# Reshaping a minibinder against a Pseudomonas phage tail protein

The target is a Pseudomonas phage tail protein, possibly a single domain of it: MDFIPPTLPQFPHHSTETVVVKLSALSDDLRLQVPDAQDTPANWEVYPILGPDPEQPEWQGVWEPTGVWNEALDDMLSLTGVELSVPRSALENYLNGSVELRYKFADESSLELSSEPLRLTIEA

The starting design is a minibinder of 67 residues: MRRYKKYFYEKLKRVRDAIRATSSARLKRIYRLLVVYYYDQMIANGVPLTPERWLRKRELERQYGYQ

Folding the sequences together gives this model.
């Protein structure tokens, strides 16, 4: 199954393929949403990457869980609205150019699956 | 049964963190076989595997477990 591209809540109404990111419009980090409803197991984790090859990312960010342990259910509960961050400094390396943004899932054995990209065009 | 599910969740979480923390392909293989070991211990202790974990167990055994 292909995982759909991330979306940028700071730049609403962008296409599924590309978006212009003006660094001057960011007050802090770029935020990206991992789209819900992809039926991923709650024990997976997810992190953002930049670059054209998801198997050799030029930059990778911080892991986030896609689920949490729920004591009352005695089981994992899936999270929605999972949000990842890309520091402004990582985007500055692509100023006046473009870069592909993806998120990657990892399972309990750290075997990984990548999303389809969102192409960022980086401007000042 | 509650004590077994959470116990295995915590063990599997620690193994995943260890895989992520090492750059050694040899150690990653050892830790991935440890995932298989914990899946086997779950079965032995009456904690059934989800379909996703069964598929993962089979793939790990094929990739790392037999020569």
């Amino acid at each position: 199954m292909d995982f759909i591209p991330p979306t940028l809540p700071q730049f609403p109404h962008h296409s599924t393929e590309t978006v212009v990111v003006k660094l001057s419009a960011l007050s802090d980090d770029l935020r990206l949403q991992v789209p819900d409803a992809q039926d991923t197991p709650a024990n997976w984790e997810v992190y953002p990457i930049l670059g054209p090859d998801p198997e050799q990312p030029e930059w990778q960010g911080v892991w986030e869980p896609t689920g949490v342990w729920n004591e009352a259910l005695d089981d994992m509960l899936s999270l929605t609205g999972v949000e990842l961050s890309v520091p402004r400094s990582a985007l500055e390396n692509y100023l006046n150019g473009s870069v592909e943004l993806r998120y990657k899932f990892a399972d309990e054995s750290s075997l990984e699956l990548s999303s389809e990209p969102l192409r960022l065009t980086i401007e000042a | 049964m509650r004590r077994y599910k959470k116990y295995f969740y915590e063990k599997l979480k620690r193994v995943r963190d260890a895989i992520r923390a090492t750059s050694s392909a040899r150690l990653k293989r050892i830790y991935r076989l440890l995932v298989v070991y914990y899946y086997d211990q779950m079965i032995a202790n009456g904690v059934p595997l989800t379909p996703e974990r069964w598929l993962r167990k089979r793939e790990l055994e094929r990739q790392y477990g037999y020569q």

All structures and binding effects described here come from prediction, not from experiments at the bench.

The binder meets an acidic surface with three helices. Helix 1 runs from the target's Trp69, Asp74 and Asp75 to its Glu45 and Trp63. Helices 2 and 3 gather around the target's stretch from Asp107 to Leu111. Each trial modifies the running best, which is initially the starting design.

## Trial 1: R53G

The binder's Arg53, in helix 3, forms a salt bridge with target Glu108. With glycine there, computed binding goes down. Gly53 hardly reaches Glu108, and binder Glu52 loses its hydrogen bond to target Trp44. New contacts from binder Arg16 apparently cannot offset the missing charge pair and glycine's tendency to loosen a helix. The starting design stays.

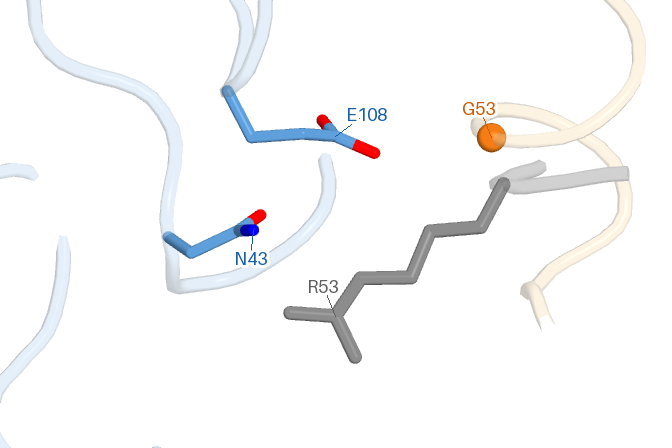
R53G near target Asn43 and Glu108, with the old side chain gray, the new one orange and target residues blue. Dashes in these pictures mark polar contacts in a single prediction; the discussion ignores those that don't recur across predictions.

## Trial 2: R20W/R56H

Binder Arg20, in helix 1, pairs with target Glu45 and rests against Trp63. Binder Arg56, in helix 3, pairs with target Asp107 and touches Leu111. The variant is predicted to bind far worse and is discarded. It has no reliable docking position. Giving up positive charge against this acidic surface may be responsible, but the replacements cannot be judged separately.

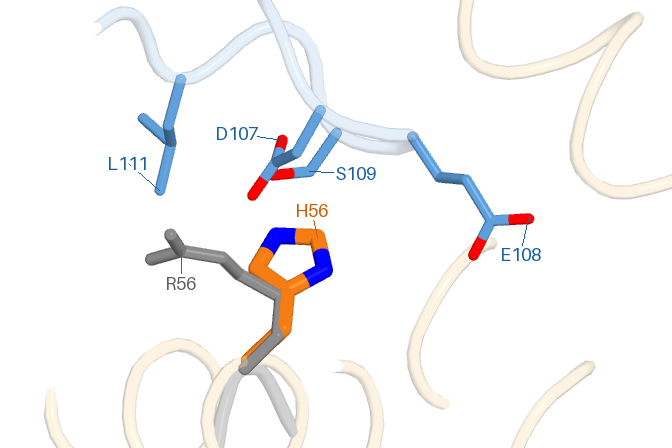
R56H, laid onto the earlier design's pose, with target Asp107, Glu108, Ser109 and Leu111.

## Trial 3: R56I

Now only binder Arg56 changes, exchanging its salt bridge to target Asp107 for a branched hydrocarbon side chain. Predicted affinity rises, and this becomes the running best. Ile56 simply lies against Asp107. The contacts do not explain the gain, though a compact side chain may cost less to immobilize than a flexible arginine.

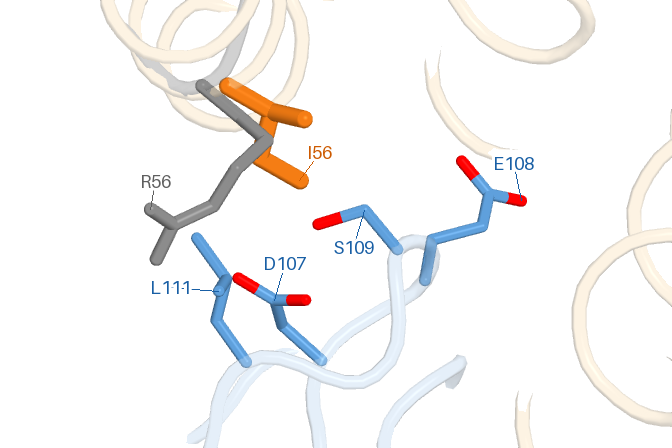
R56I beside target Asp107, Glu108, Ser109 and Leu111.

## Trial 4: K6Q/R53Q

In helix 1, binder Lys6 leans on target Trp69 and forms a salt bridge with Glu71, while binder Arg53 pairs with target Glu108. Computed binding goes down sharply, so neither replacement is kept. Gln6 retains only the Trp69 contact, and Gln53 hydrogen-bonds to Glu108. Neutral amides probably attract these carboxylates less than the charged originals did, although each replacement's share is unknown.

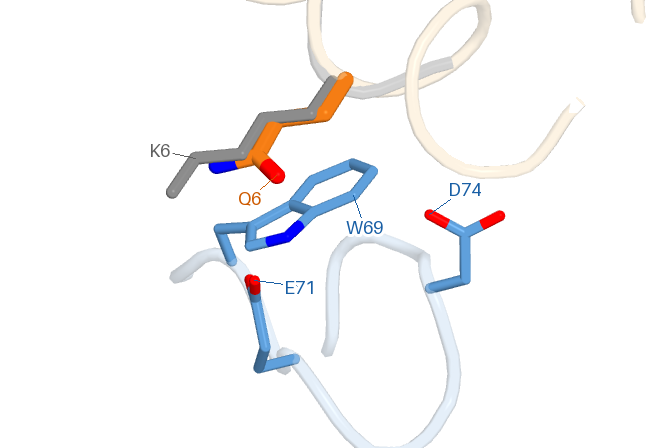
K6Q with target Trp69, Glu71 and Asp74.

## Trial 5: R3S/K6Q

Binder Arg3, in the opening loop, has no lasting target contact, whereas Lys6 engages target Trp69 and Glu71. This variant is expected to be a stronger binder and takes over as the running best. Ser3 hydrogen-bonds to target Asp74, and Gln6 hydrogen-bonds to Glu71 while staying against Trp69. Glutamine is evidently acceptable here, which casts suspicion on R53Q in trial 4. Neither of the present replacements can claim the gain alone.

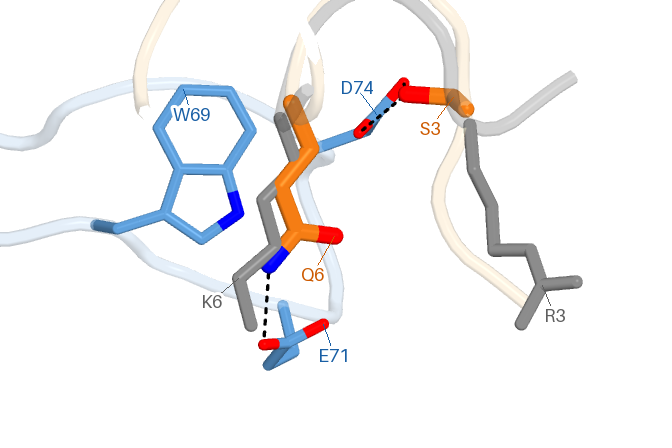
K6Q and R3S alongside target Trp69, Glu71 and Asp74.

## Trial 6: Y9S/L60D

Binder Tyr9, in helix 1, nestles against target Trp69 and Met76, and binder Leu60, in helix 3, covers target Ser109. The pair is predicted to be strongly deleterious and is dropped. No convincing complex emerges. Serine cannot fill an aromatic ring's space, and aspartate brings negative charge toward an acidic region, so either could be at fault.

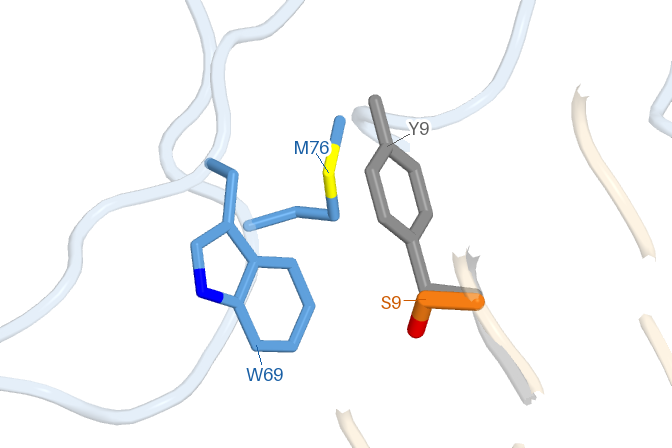
Y9S, superposed on the earlier design's pose, with target Trp69 and Met76.

## Trial 7: R20E

This replacement reverses the charge of binder Arg20, which pairs with target Glu45 and lies against Trp63. Predicted affinity falls steeply, leaving the running best unchanged. The model finds no dependable placement for the binder, probably because attraction to Glu45 has turned into repulsion.

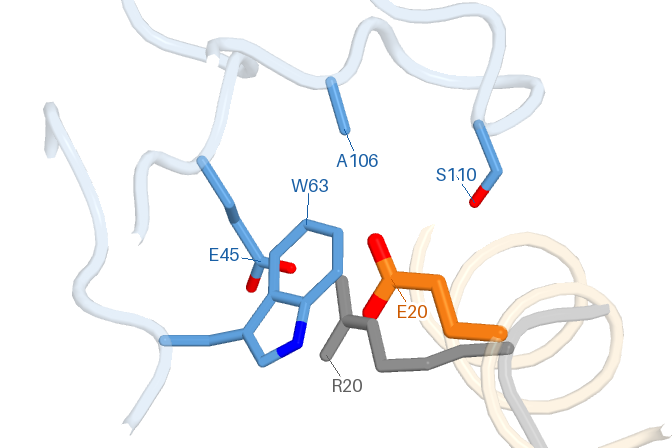
R20E, laid onto the earlier design's pose, with target Glu45, Trp63, Ala106 and Ser110.

## Trial 8: R16S

Binder Arg16, in helix 1, forms a salt bridge with target Glu45, hydrogen-bonds to the backbone of Asn43 and lies along Glu108. The serine variant is expected to be a much weaker binder and is set aside. Ser16 keeps only the Glu108 contact, and binder Arg32 loses its bond to the backbone of target Ser110, despite some new contacts elsewhere. Arginine's reach and charged tip seem necessary to span these target loops.

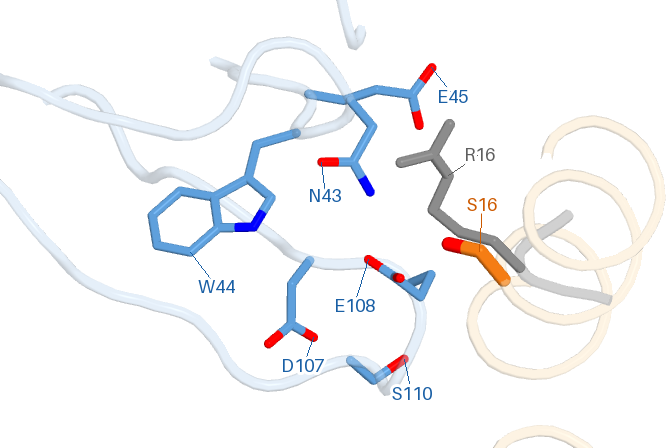
R16S amid target Asn43, Trp44, Glu45, Asp107, Glu108 and Ser110.

## Trial 9: Q6N/V35S

Binder Gln6 contacts target Trp69 and Glu71, and binder Val35, in helix 2, sits against target Ser109. Computed binding goes down a long way, and both replacements are rejected. Asn6 still touches Trp69 but misses the hydrogen bond to Glu71, while Ser35 makes no persistent contact. Shorter reach at either site could account for the loss.

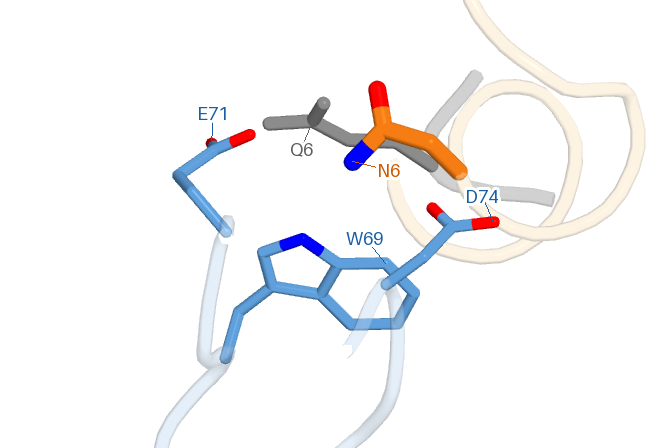
Q6N near target Trp69, Glu71 and Asp74.

## Trial 10: R32L

From helix 2, binder Arg32 hydrogen-bonds to the backbone of target Ser109 and Ser110. With leucine, the design is predicted to bind much worse, so arginine stays. Leu32 touches Ser109, but its side chain cannot donate hydrogen bonds. Binder Ile19 and Val35 also lose their contacts with this loop, suggesting that Arg32 holds it in place for its neighbors.

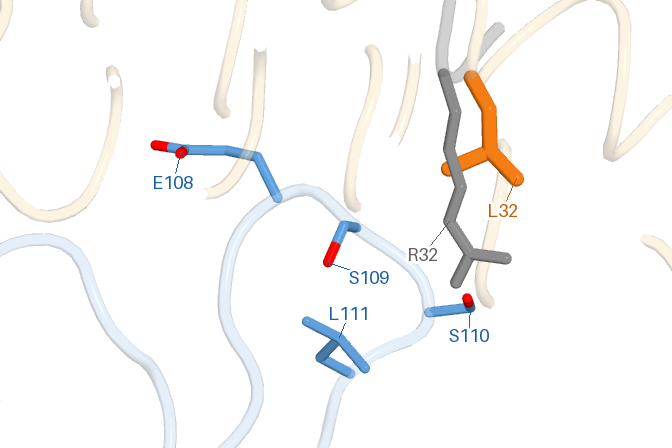
R32L beside target Glu108, Ser109, Ser110 and Leu111.

## Trial 11: Q6D/L60Q

Binder Gln6 lies against target Trp69 and bonds to Glu71, while binder Leu60 rests on target Ser109. Predicted affinity falls drastically, and the running best stands. The binding arrangement becomes uncertain. Asp6 might repel Glu71, and Gln60 might cover the loop less well than a nonpolar side chain, but these effects are not separated.

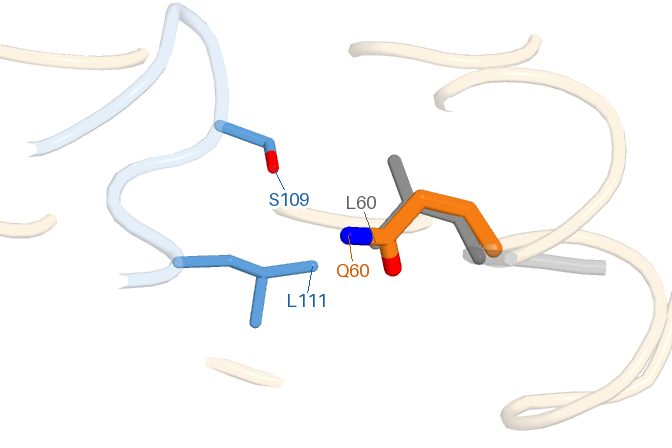
L60Q, overlaid on the earlier design's pose, with target Ser109 and Leu111.

## Trial 12: R53Q/I56R

These replacements shift an arginine along helix 3, where binder Arg53 pairs with target Glu108 and Ile56 touches target Asp107. The exchange is predicted to be deleterious and is not adopted. Gln53 hydrogen-bonds to Glu108, and Arg56 forms salt bridges with both Asp107 and Glu108. In line with trials 1 and 3, arginine appears more useful at 53 than at 56: extra salt bridges do not guarantee improvement.

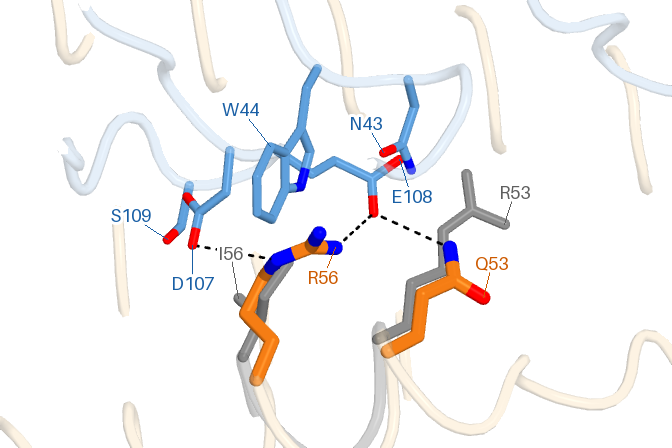
I56R and R53Q with target Asn43, Trp44, Asp107, Glu108 and Ser109.

## Trial 13: R16H/R20E

Binder Arg16 and Arg20, one helical turn apart, both pair with target Glu45. The variant is expected to be a far weaker binder and goes no further. It cannot be docked with confidence. R20E was already damaging alone, so this says little about histidine itself, though a shorter, mostly neutral side chain is unlikely to restore the attraction.

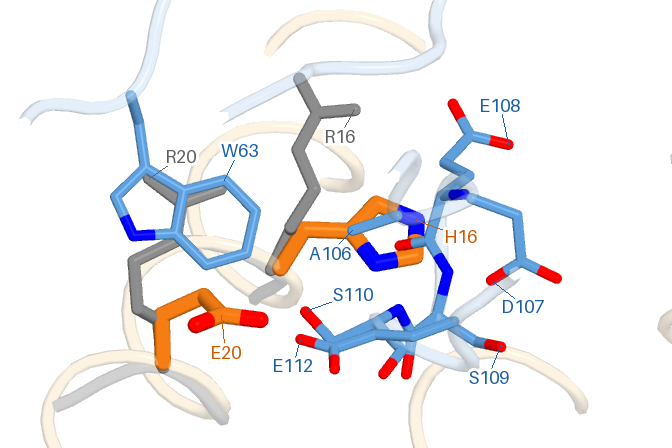
R16H and R20E, laid onto the earlier design's pose, with target Trp63, Ala106, Asp107, Glu108, Ser109, Ser110 and Glu112.

## Trial 14: R16M

Methionine, long and flexible, replaces the binder arginine that links target Asn43, Glu45 and Glu108. Computed binding goes down heavily, and Arg16 is retained. No trustworthy pose results. Together with the serine variant, this suggests that length is insufficient without a charged, hydrogen-bonding tip.

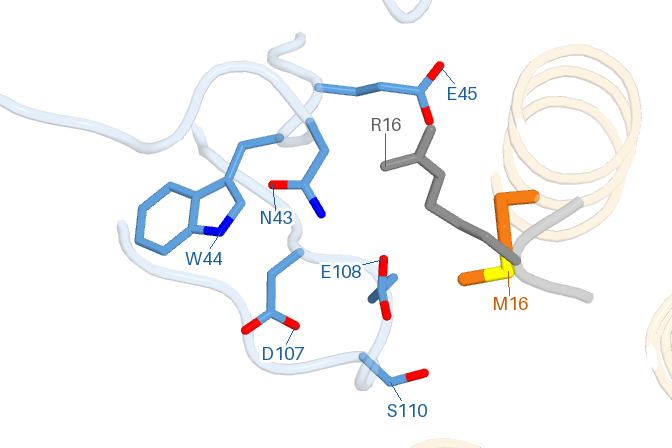
R16M with target Asn43, Trp44, Glu45, Asp107, Glu108 and Ser110.

## Trial 15: L12V/R16I

Binder Leu12, in helix 1, lies against target Glu108, as does binder Arg16, which also bonds to target Asn43 and Glu45. The design is predicted to bind far worse and is abandoned. Its placement is again unresolved. Losing Arg16 could suffice to explain this, although both new side chains also branch close to the backbone, which helices tend to disfavor.

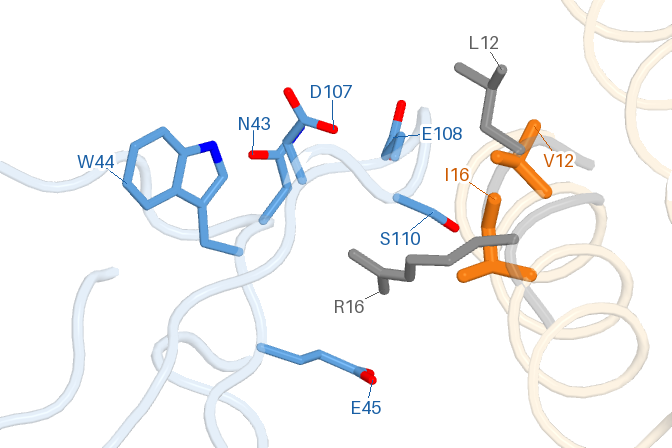
R16I and L12V with target Asn43, Trp44, Glu45, Asp107, Glu108 and Ser110.

## Trial 16: K5I/L12F

Binder Lys5, in helix 1, touches target Trp69, bonds to the backbone of Asp74 and pairs with Asp75. Binder Leu12 rests against target Glu108. Predicted affinity falls substantially, so the running best is unchanged. Ile5 keeps only Trp69, and Phe12 still meets Glu108, but the binder shifts, and its Arg16, Ile19 and Arg32 lose contacts with target Glu108 or Ser109. The missing lysine anchor, the bulkier ring, or both may displace it.

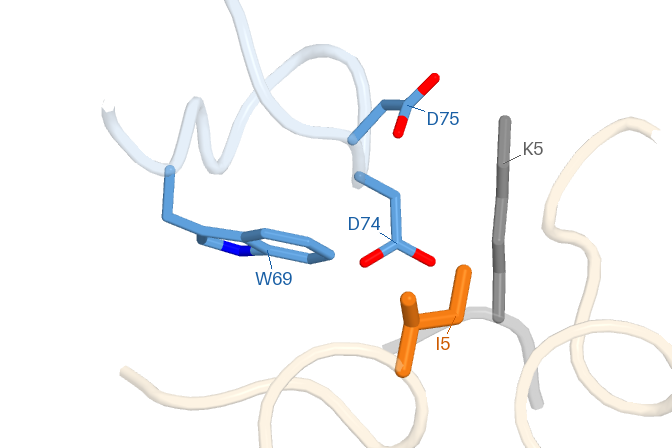
K5I near target Trp69, Asp74 and Asp75.

## Trial 17: Y9P/E52R

Binder Tyr9 contacts target Trp69 and Met76. In helix 3, binder Glu52 touches target Pro41 and hydrogen-bonds to Trp44, but sits near the like-charged Asp107. The combination is predicted to be highly deleterious and is not kept. Pro9 now meets target Asn43, while Arg52 reaches target Phe3, Thr40 and the backbone of Gln38. Binder Arg16 and Arg20 lose contacts with target Glu45. Proline may distort helix 1, or Arg52 may pull the binder into a different position.

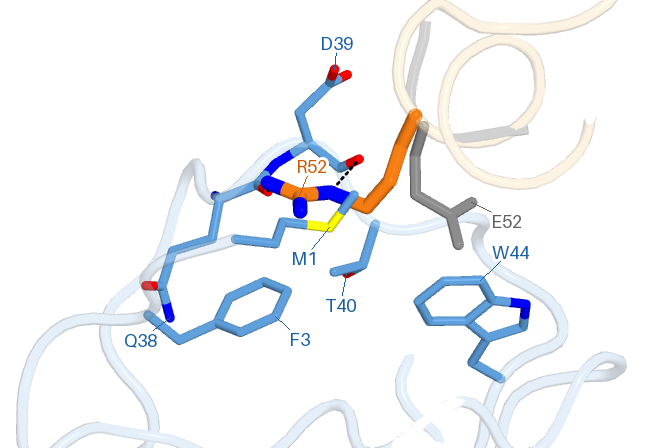
E52R, with the old binder laid onto the new pose, and target Met1, Phe3, Gln38, Asp39, Thr40 and Trp44.

## Trial 18: L12Q

Binder Leu12, which lies against target Glu108, becomes a polar residue of similar size. The result is expected to be a much weaker binder, so leucine remains. Gln12 still touches Glu108, and the contacts offer no clear explanation. Leucine may fit the nonpolar stem of the glutamate better, or support the binder's own fold.

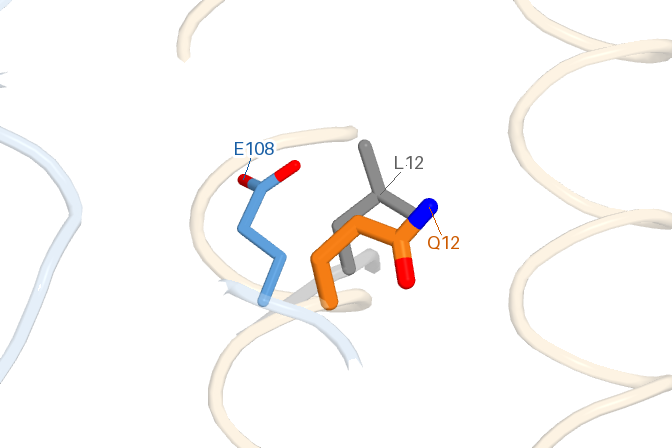
L12Q next to target Glu108.

## Trial 19: E52D/Q63I

Binder Glu52 contacts target Pro41 and Trp44 while lying near the negative charge of Asp107. Farther along helix 3, binder Gln63 only grazes target Leu111. Computed binding goes up, and both replacements are carried forward. Asp52 keeps Pro41 and gives up the Trp44 hydrogen bond, but no longer crowds Asp107. Ile63 settles against Leu111. Less repulsion and added hydrophobic contact are both plausible contributors.

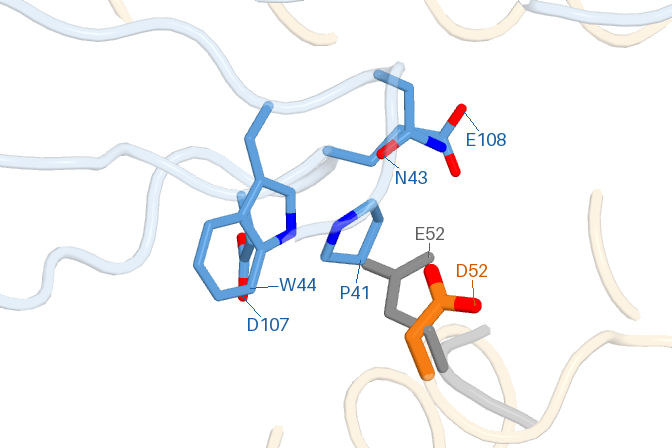
E52D with target Pro41, Asn43, Trp44, Asp107 and Glu108.

## The resulting design

The best design overall carries R3S/K6Q/E52D/R56I/Q63I: MRSYKQYFYEKLKRVRDAIRATSSARLKRIYRLLVVYYYDQMIANGVPLTPDRWLIKRELERIYGYQ

It is predicted to bind far better than the starting design, and its interface is modelled with confidence.

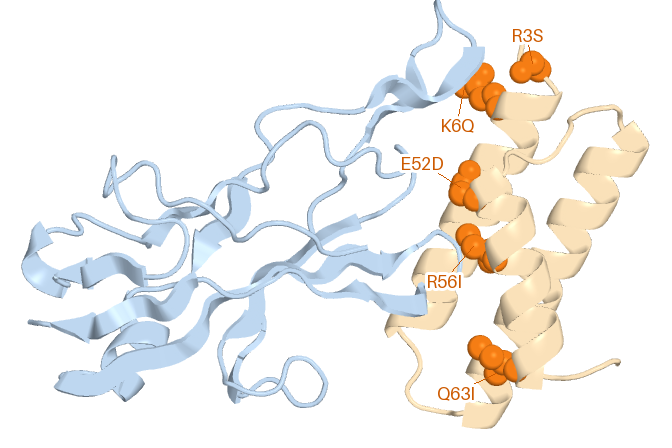
The whole final complex, with the target pale blue, the binder pale orange and side chains that differ from the start as orange spheres.

## What this target wants from a binder

The predictions favor arginines in specific places: binder Arg16 and Arg20 at target Glu45, Arg32 at the backbone of target Ser109 and Ser110, and Arg53 at target Glu108. They also favor leucine at binder position 12. Binder Lys5, Tyr9, Val35 and Leu60 look worth preserving, although each was changed only alongside another residue.

Predicted gains come from isoleucine at binder position 56, from serine at 3 with glutamine at 6 near the target's Asp74 and Trp69, and from aspartate at 52 with isoleucine at 63, the latter against target Leu111.

The predictions argue against removing the anchoring arginines, placing an acid at binder position 20, or making position 12 polar. Yet even on this acidic surface, they favor positive charge only where it is well placed, and against target Asp107 a compact nonpolar side chain fares better.